A binder at this site on the DUF739 family protein from Gemella faces a mixed chemical problem: covering nonpolar side chains on helices and loops while accommodating the charged groups among them. All structures and effects on binding described here were computed, not measured.

Target sequence: MKKIEFDYSKLKGRIKEKNLTLYEFSNLANIGRTALYAKLERNGEFTESEMFRICEVLDIPLKDVSSYFFTKVVR

Starting nanobody, numbered sequentially rather than by an antibody scheme: QVQLQESGGGLVQAGGSLRLSCVASGRHARIVITVWFRQAPGKERKFVAAILSTRTEYAESVKGRFTISRDNAKNTVHLQMNSLKPEDTAVYYCHSVFSALREHYWGKGTQVTVSS

The two are predicted to dock like this:
Amino acid sequence: MKKIEFDYSKLKGRIKEKNLTLYEFSNLANIGRTALYAKLERNGEFTESEMFRICEVLDIPLKDVSSYFFTKVVR
Amino acid sequence: QVQLQESGGGLVQAGGSLRLSCVASGRHARIVITVWFRQAPGKERKFVAAILSTRTEYAESVKGRFTISRDNAKNTVHLQMNSLKPEDTAVYYCHSVFSALREHYWGKGTQVTVSS
């Protein structure tokens, strides 16, 4: 079974739009720096509670959650 | 294999109510987030309501009239639609993401028609 790969470019861009470093964002989102890097750069997963918190921190409307967390990489 | 099925659509007079359901079926699929959209003929799909955990959001056009809720035990999301208007006429779609599959799915849609 092929593992689905997600593109987090939009999420990373939103972090930059909010003028946050990954260190600052990891603290606000309550996700360890190593874990955050693995999620963003090595096809990691966000939990429901992590996504809820991230949407609060980054001011992301729920209607847009799929574009931030569940955009498939097309190859 | 996971499937989403919308139900509860139909024809109703203006001022009436309908309750839509979006039911996930399949092996242990747990809904993470559900977004309801609607699409009138010839128009683009528009946001209606969303639920993630305990957080809900609504389009301004439906705020105060529609209520989204989630029943985790039944793996079901409901959209209670009150005070319906002809402008609410559309095909309503649920779009859900499931924790176990890291995938998102669209339902086939359910028609809601509000007569004046």

Each variant was compared with its parent, the best design up to that point. Variant 1 changed L to N at position 52 in CDR2 and R to V at position 102 in CDR3. The leucine had touched target M51 and L62; the arginine had met target F6, E45 and the G44 backbone. Predicted affinity was lower. No reliable pose emerged, perhaps because nonpolar cover and a salt bridge were removed together.

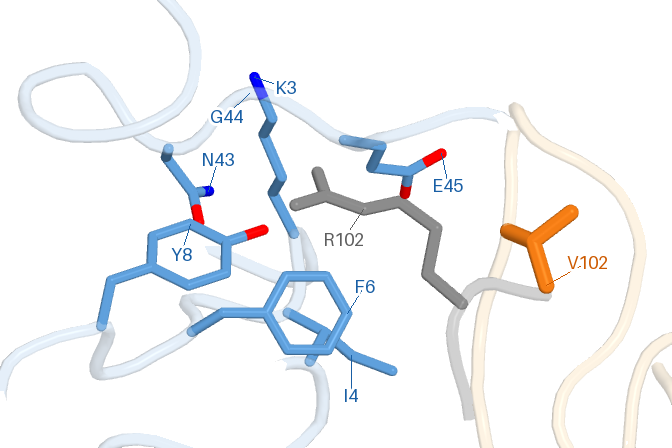
R to V at position 102, with the old side chain gray, the new one orange, and target residues including F6, G44 and E45 blue. Only one of the repeated predictions is pictured each time, with dashes for its possible hydrogen bonds; the text goes by what most predictions agree on, which may be fewer bonds.

Variant 2 combined S to N at position 53, R to K at 55 and H to A at 104. The originals had touched target E48, F52 and L62, and F70, respectively. Predicted binding was essentially unchanged, and the parent stayed. Positions 53 and 104 lost their contacts, but lysine kept arginine's packing, suggesting a workable replacement.

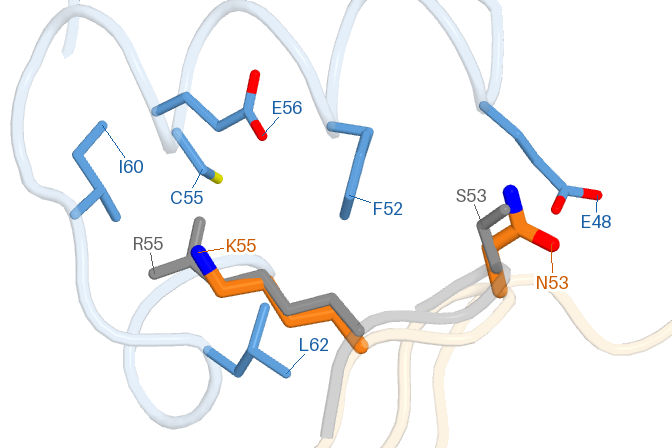
R to K at position 55 and S to N at 53, near target E48, F52 and L62.

Variant 3 carried A to M at position 50, H to N at 95 and H to Y at 104. These sites had met target L62, S66 (faintly) and F70, respectively. Predicted binding was reduced. The complex could not be modelled confidently; crowding by the larger side chains was one possibility.

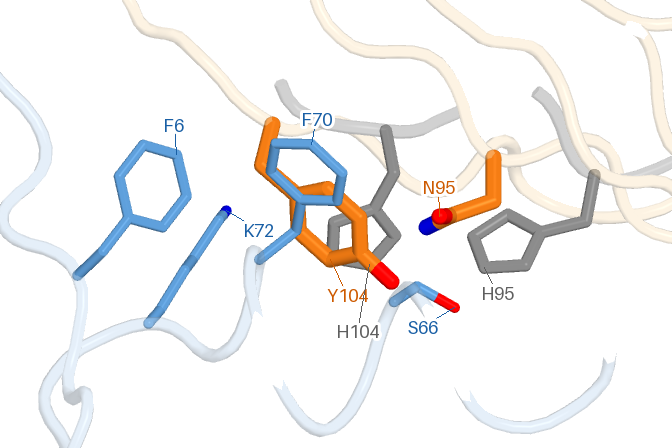
H to Y at position 104 and H to N at 95, near target S66 and F70.

Variant 4 changed V to I at position 32 in CDR1 and L to F at 52. Valine had grazed target E48 and M51, while leucine lay against M51 and L62. Predicted affinity was higher, and this became the parent. Isoleucine packed against both its neighbors and phenylalanine added target F52, although binder R70 and H104 lost contacts. Together, the larger residues probably filled the interface better.

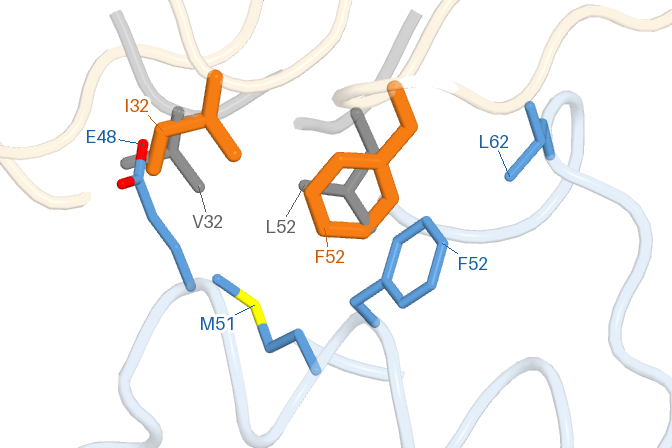
L to F at position 52 and V to I at 32, with target E48, M51, F52 and L62.

Variant 5 introduced R to Y at position 30 and E to D at 103, replacing salt-bridge partners of target E48 and K72. Predicted affinity held about level, and neither substitution was kept. Tyrosine only brushed E48, aspartate retained the K72 bridge, and binder H104 regained target F70, so the effects may have cancelled.

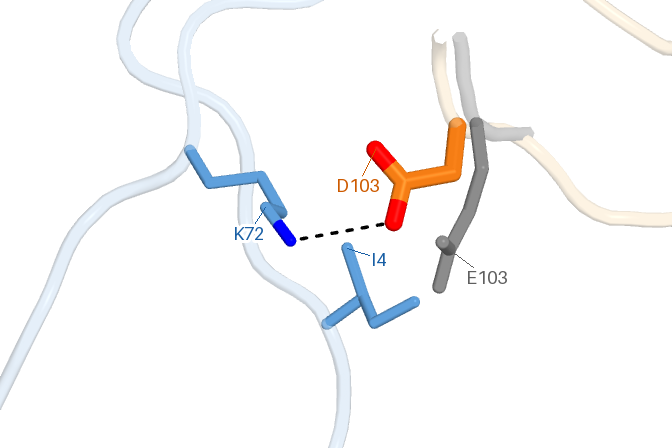
E to D at position 103, with target I4 and K72.

Variant 6 made R to G at position 30, S to A at 99 and L to F at 101. Arginine had paired with target E48; the others had skimmed E48 and I4. The result was a predicted loss. With no dependable pose, the cause stayed unclear.

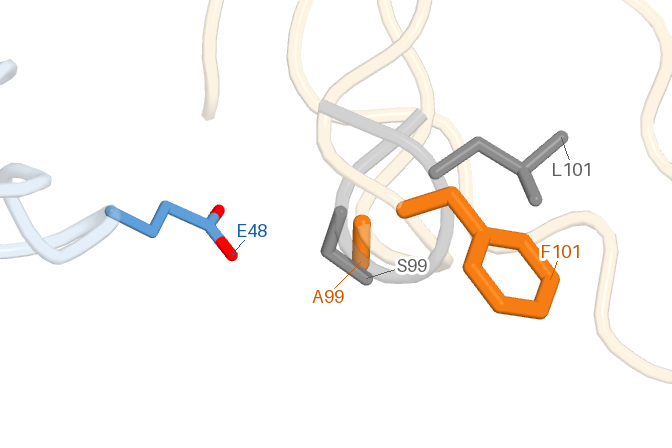
L to F at position 101 and S to A at 99, with target E48.

Variant 7 changed only R to P at position 55, where arginine had rested on target F52 and L62 and hydrogen-bonded to the I60 backbone. Predicted binding was much weaker, with no trustworthy pose. Proline cannot donate that bond and may also have distorted CDR2.

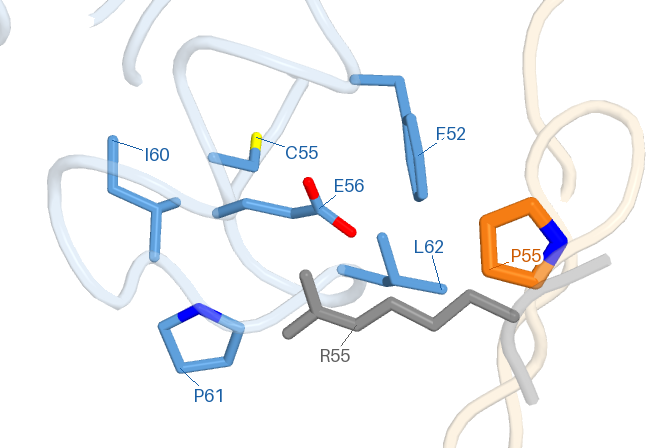
R to P at position 55, near target F52, I60 and L62.

Variant 8 changed S to R at position 53, where serine had touched target F52. The substitution was expected to enhance affinity and was carried forward. Arginine kept that contact and formed a salt bridge with target E48. Its long stem and polar tip probably suited an aromatic surface bordered by polar groups.

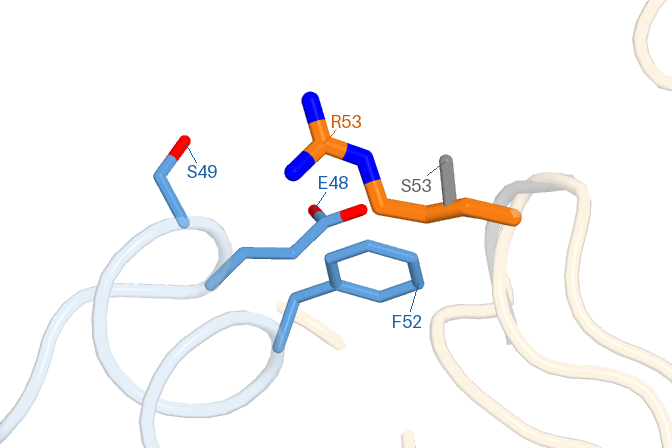
S to R at position 53, with target E48, S49 and F52.

Variant 9 combined R to L at position 53, R to E at 55 and E to Y at 57. This CDR2 stretch had engaged target E48, F52, I60 and L62. A large predicted loss followed, and the pose was uncertain. Removing two positive charges and placing an acid near target E56 plausibly spoiled the electrostatic match.

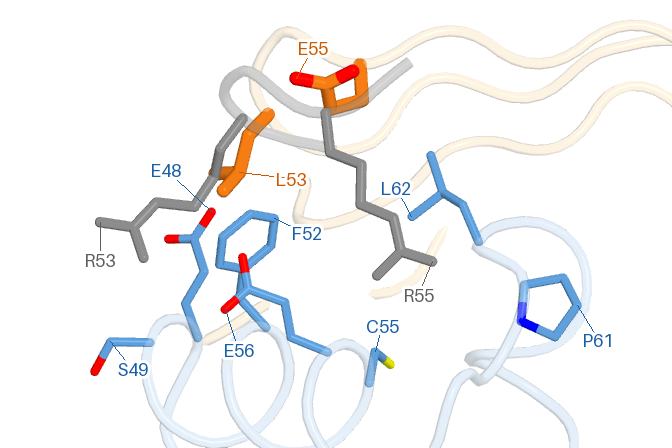
R to E at position 55 and R to L at 53, near target E48, F52 and E56.

Variant 10 changed R to G at positions 30 and 53, and E to D at 57. Both arginines had paired with target E48, and glutamate had bonded to the L62 backbone. Predicted affinity was far lower. Both bridges and that bond vanished, and binder R55 lost target I60 and L62. The shorter residues apparently lacked the reach.

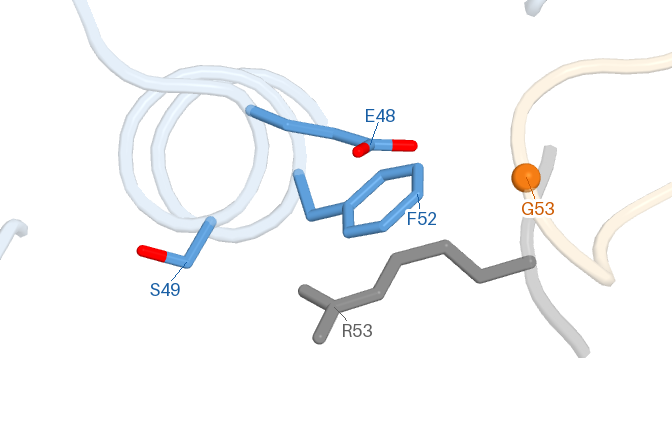
R to G at position 53, with target E48, S49 and F52.

Variant 11 carried I to F at position 33, E to L at 103 and H to Q at 104. Isoleucine had touched target V65, glutamate had paired with K72, and histidine had grazed S66 and F70. Predicted binding was greatly improved, and all three entered the parent. Phenylalanine spanned target V65, S66 and F70, leucine met I4, and glutamine touched S66 and bonded to the F70 backbone. Binder H95 also gained a hydrogen bond to target S66. Broader nonpolar cover and new polar bonds probably shared the credit.

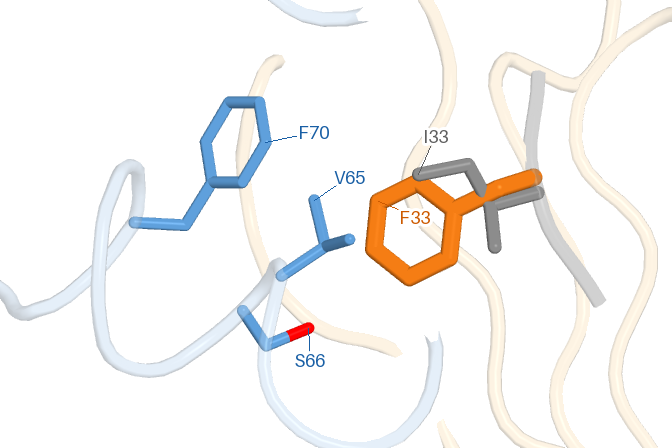
I to F at position 33, with target V65, S66 and F70.

Variant 12 changed R to I at position 55. In this parent, arginine had a salt bridge to target E56 alongside its F52, L62 and I60 contacts. Predicted binding was weaker. Isoleucine kept only the packing on target F52 and L62, suggesting that the charged, hydrogen-bonding tip mattered.

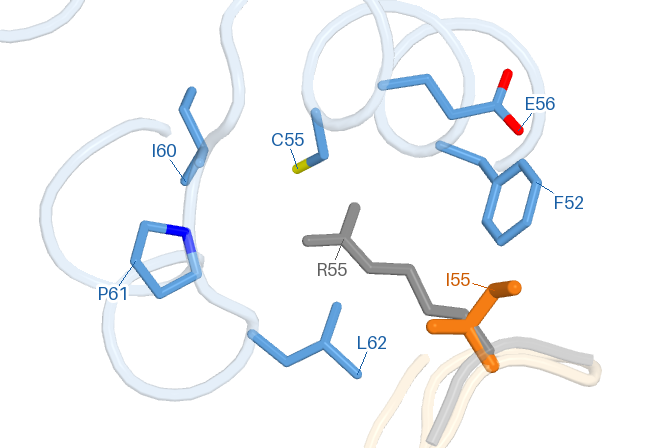
R to I at position 55, near target F52, E56, I60 and L62.

Variant 13 made A to P at position 29, S to A at 99 and A to S at 100, none of which had touched the target consistently. Predicted affinity was much lower. The replacements made no lasting contact either, but binder I32 lost target M51 and binder H95 lost its bond to target S66, hinting at altered loop shape.

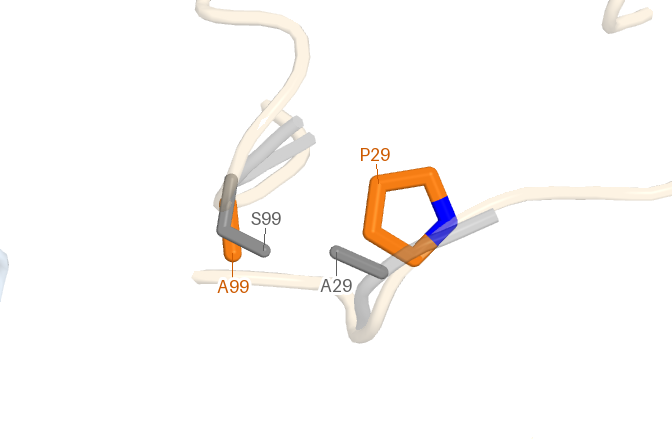
A to P at position 29 and S to A at 99, with no target residue near enough to draw.

Variant 14 paired I to F at position 51, which had brushed target L62, with R to I at 55, which had engaged target F52, E56, I60 and L62. The pair was expected to reduce affinity. Phenylalanine added no contact, while positions 55 and 53 lost their polar interactions, the likely cost.

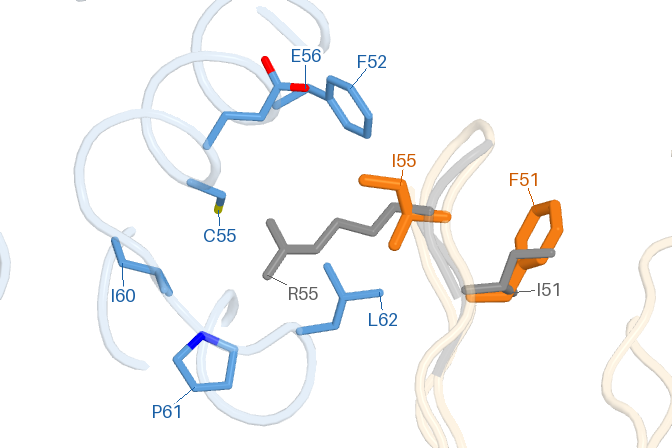
R to I at position 55 and I to F at 51, near target F52, E56 and L62.

Variant 15 changed R to I at position 53 and E to M at 57. Arginine had engaged target E48, S49 and F52, and glutamate the L62 backbone. Predicted binding was sharply reduced. Isoleucine touched target E48 and methionine lay along P61 to K63, but this packing seemingly could not replace the polar bonds.

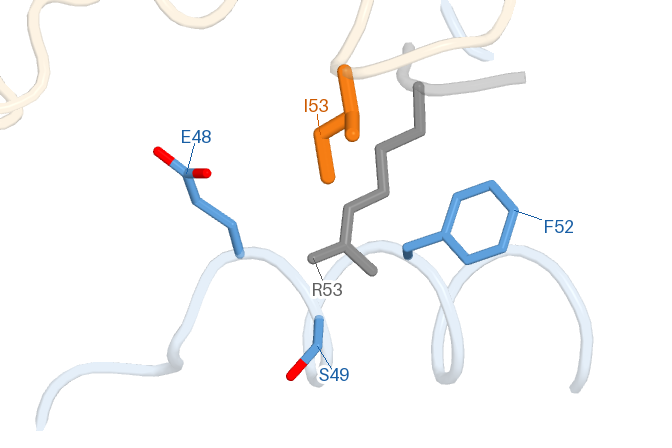
R to I at position 53, with target E48, S49 and F52.

Variant 16 combined I to K at position 32, R to Y at 55 and Q to I at 104. Their target partners had included M51, E56 and the F70 backbone, respectively. The predicted loss was large, and no convincing pose was found. A charge beside methionine and missing polar bonds could each have contributed.

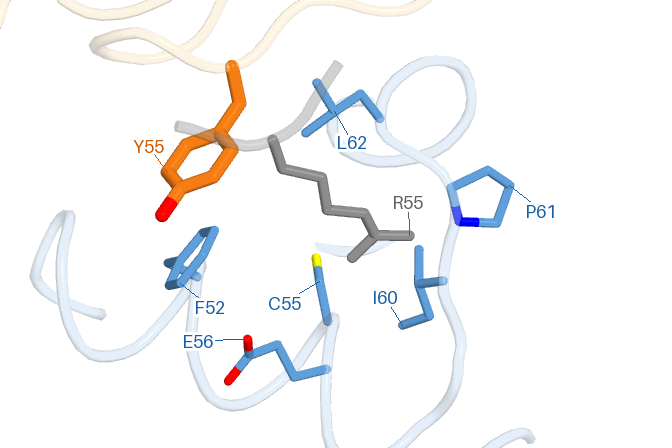
R to Y at position 55, near target F52, E56 and L62.

Variant 17 changed F to W at position 52 and R to T at 53, which together had covered target E48, S49, M51, F52 and L62. Predicted binding was far weaker. Tryptophan added target C55, V65 and a hydrogen bond to E48, but threonine hardly reached the target and binder I32 lost target M51. Either arginine's absence or tryptophan's bulk may have outweighed the extra contacts.

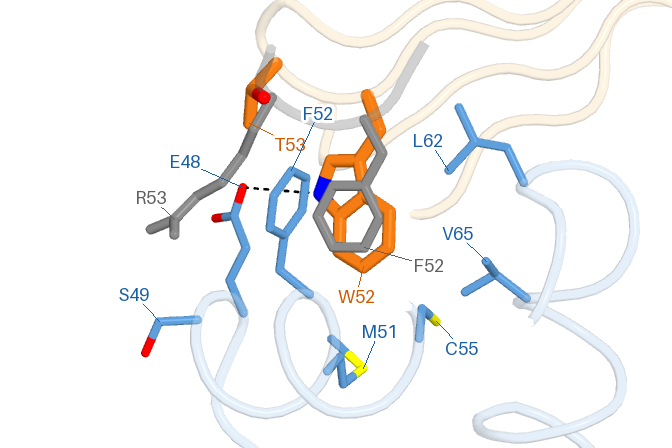
F to W at position 52 and R to T at 53, near target E48, S49, M51 and F52.

Variant 18 made A to P at position 29, T to A at 34 and S to A at 99, all without stable target contacts beforehand. There was a predicted gain, and all three were kept. Binder A99 grazed target E48 and binder I32 reached target F70, while binder F52 and R53 lost their E48 interactions. Contacts explained this poorly. Variant 13 shared two of these substitutions, so alanine at 34 may have helped, serine at 100 may have hurt, or both.

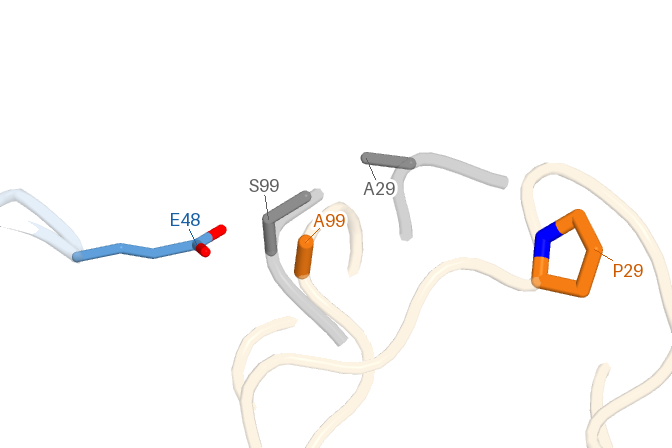
S to A at position 99 and A to P at 29, with target E48.

Variant 19 carried R to Q at position 55, T to F at 56 and V to M at 97. Arginine had engaged target F52, I60 and L62, threonine had skimmed L62, and valine had touched F70. Predicted affinity was much lower. Methionine added target S66, but glutamine kept only target F52, and several CDR1 contacts disappeared, suggesting a wider disturbance of the fit.

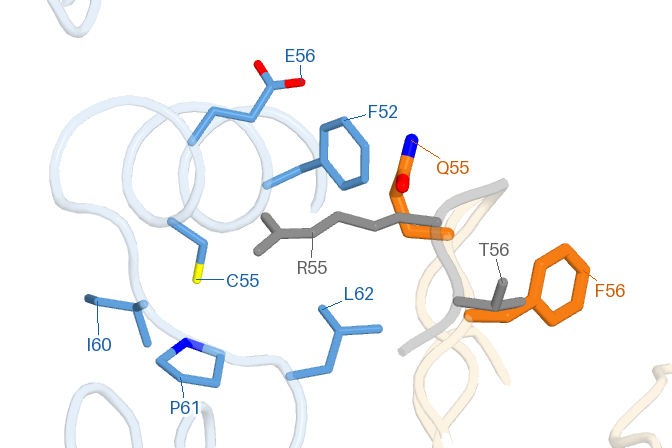
R to Q at position 55 and T to F at 56, near target F52, I60 and L62.

The best design was variant 18, with predicted binding far stronger than at the start. It accumulated the substitutions of variants 4, 8, 11 and 18.

Final sequence: QVQLQESGGGLVQAGGSLRLSCVASGRHPRIIFAVWFRQAPGKERKFVAAIFRTRTEYAESVKGRFTISRDNAKNTVHLQMNSLKPEDTAVYYCHSVFAALRLQYWGKGTQVTVSS

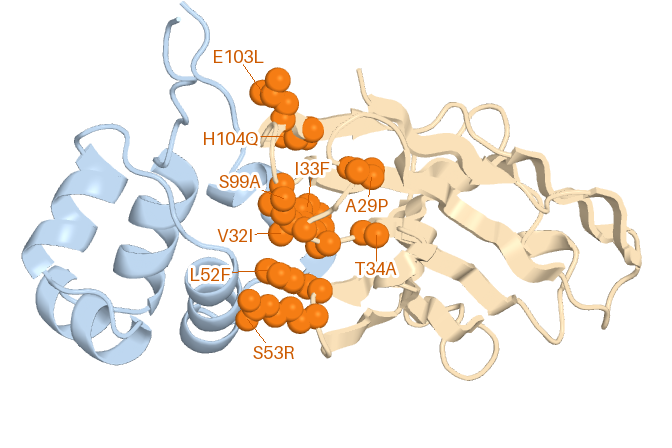
The final complex, with the target pale blue, the binder pale orange and side chains that differ from the start as orange spheres.

Overall, the predictions favored substantial nonpolar side chains over target M51, F52, L62, V65 and F70: isoleucine at binder position 32 and phenylalanine at 33 and 52, supported by A50 and V97, with leucine at 103 covering target I4. The substitutions among these arrived in groups, so their individual worth remained uncertain.

Around that patch, they favored polar side chains with reach. Arginine at binder positions 53 and 55 had the clearest support, lying on target F52 while bonding to S49 and the I60 backbone, respectively; lysine at 55 appeared tolerable. Binder E57 and Q104 bonded to the target backbone and H95 to target S66, while binder R30 and R102 paired with target E48 and E45. The predictions disfavored proline or isoleucine at 55 and combinations that stripped the polar bonds from 53, 55 and 57. Extra contacts from bulkier residues did not ensure a predicted gain, and loop positions away from the target could not be assumed neutral.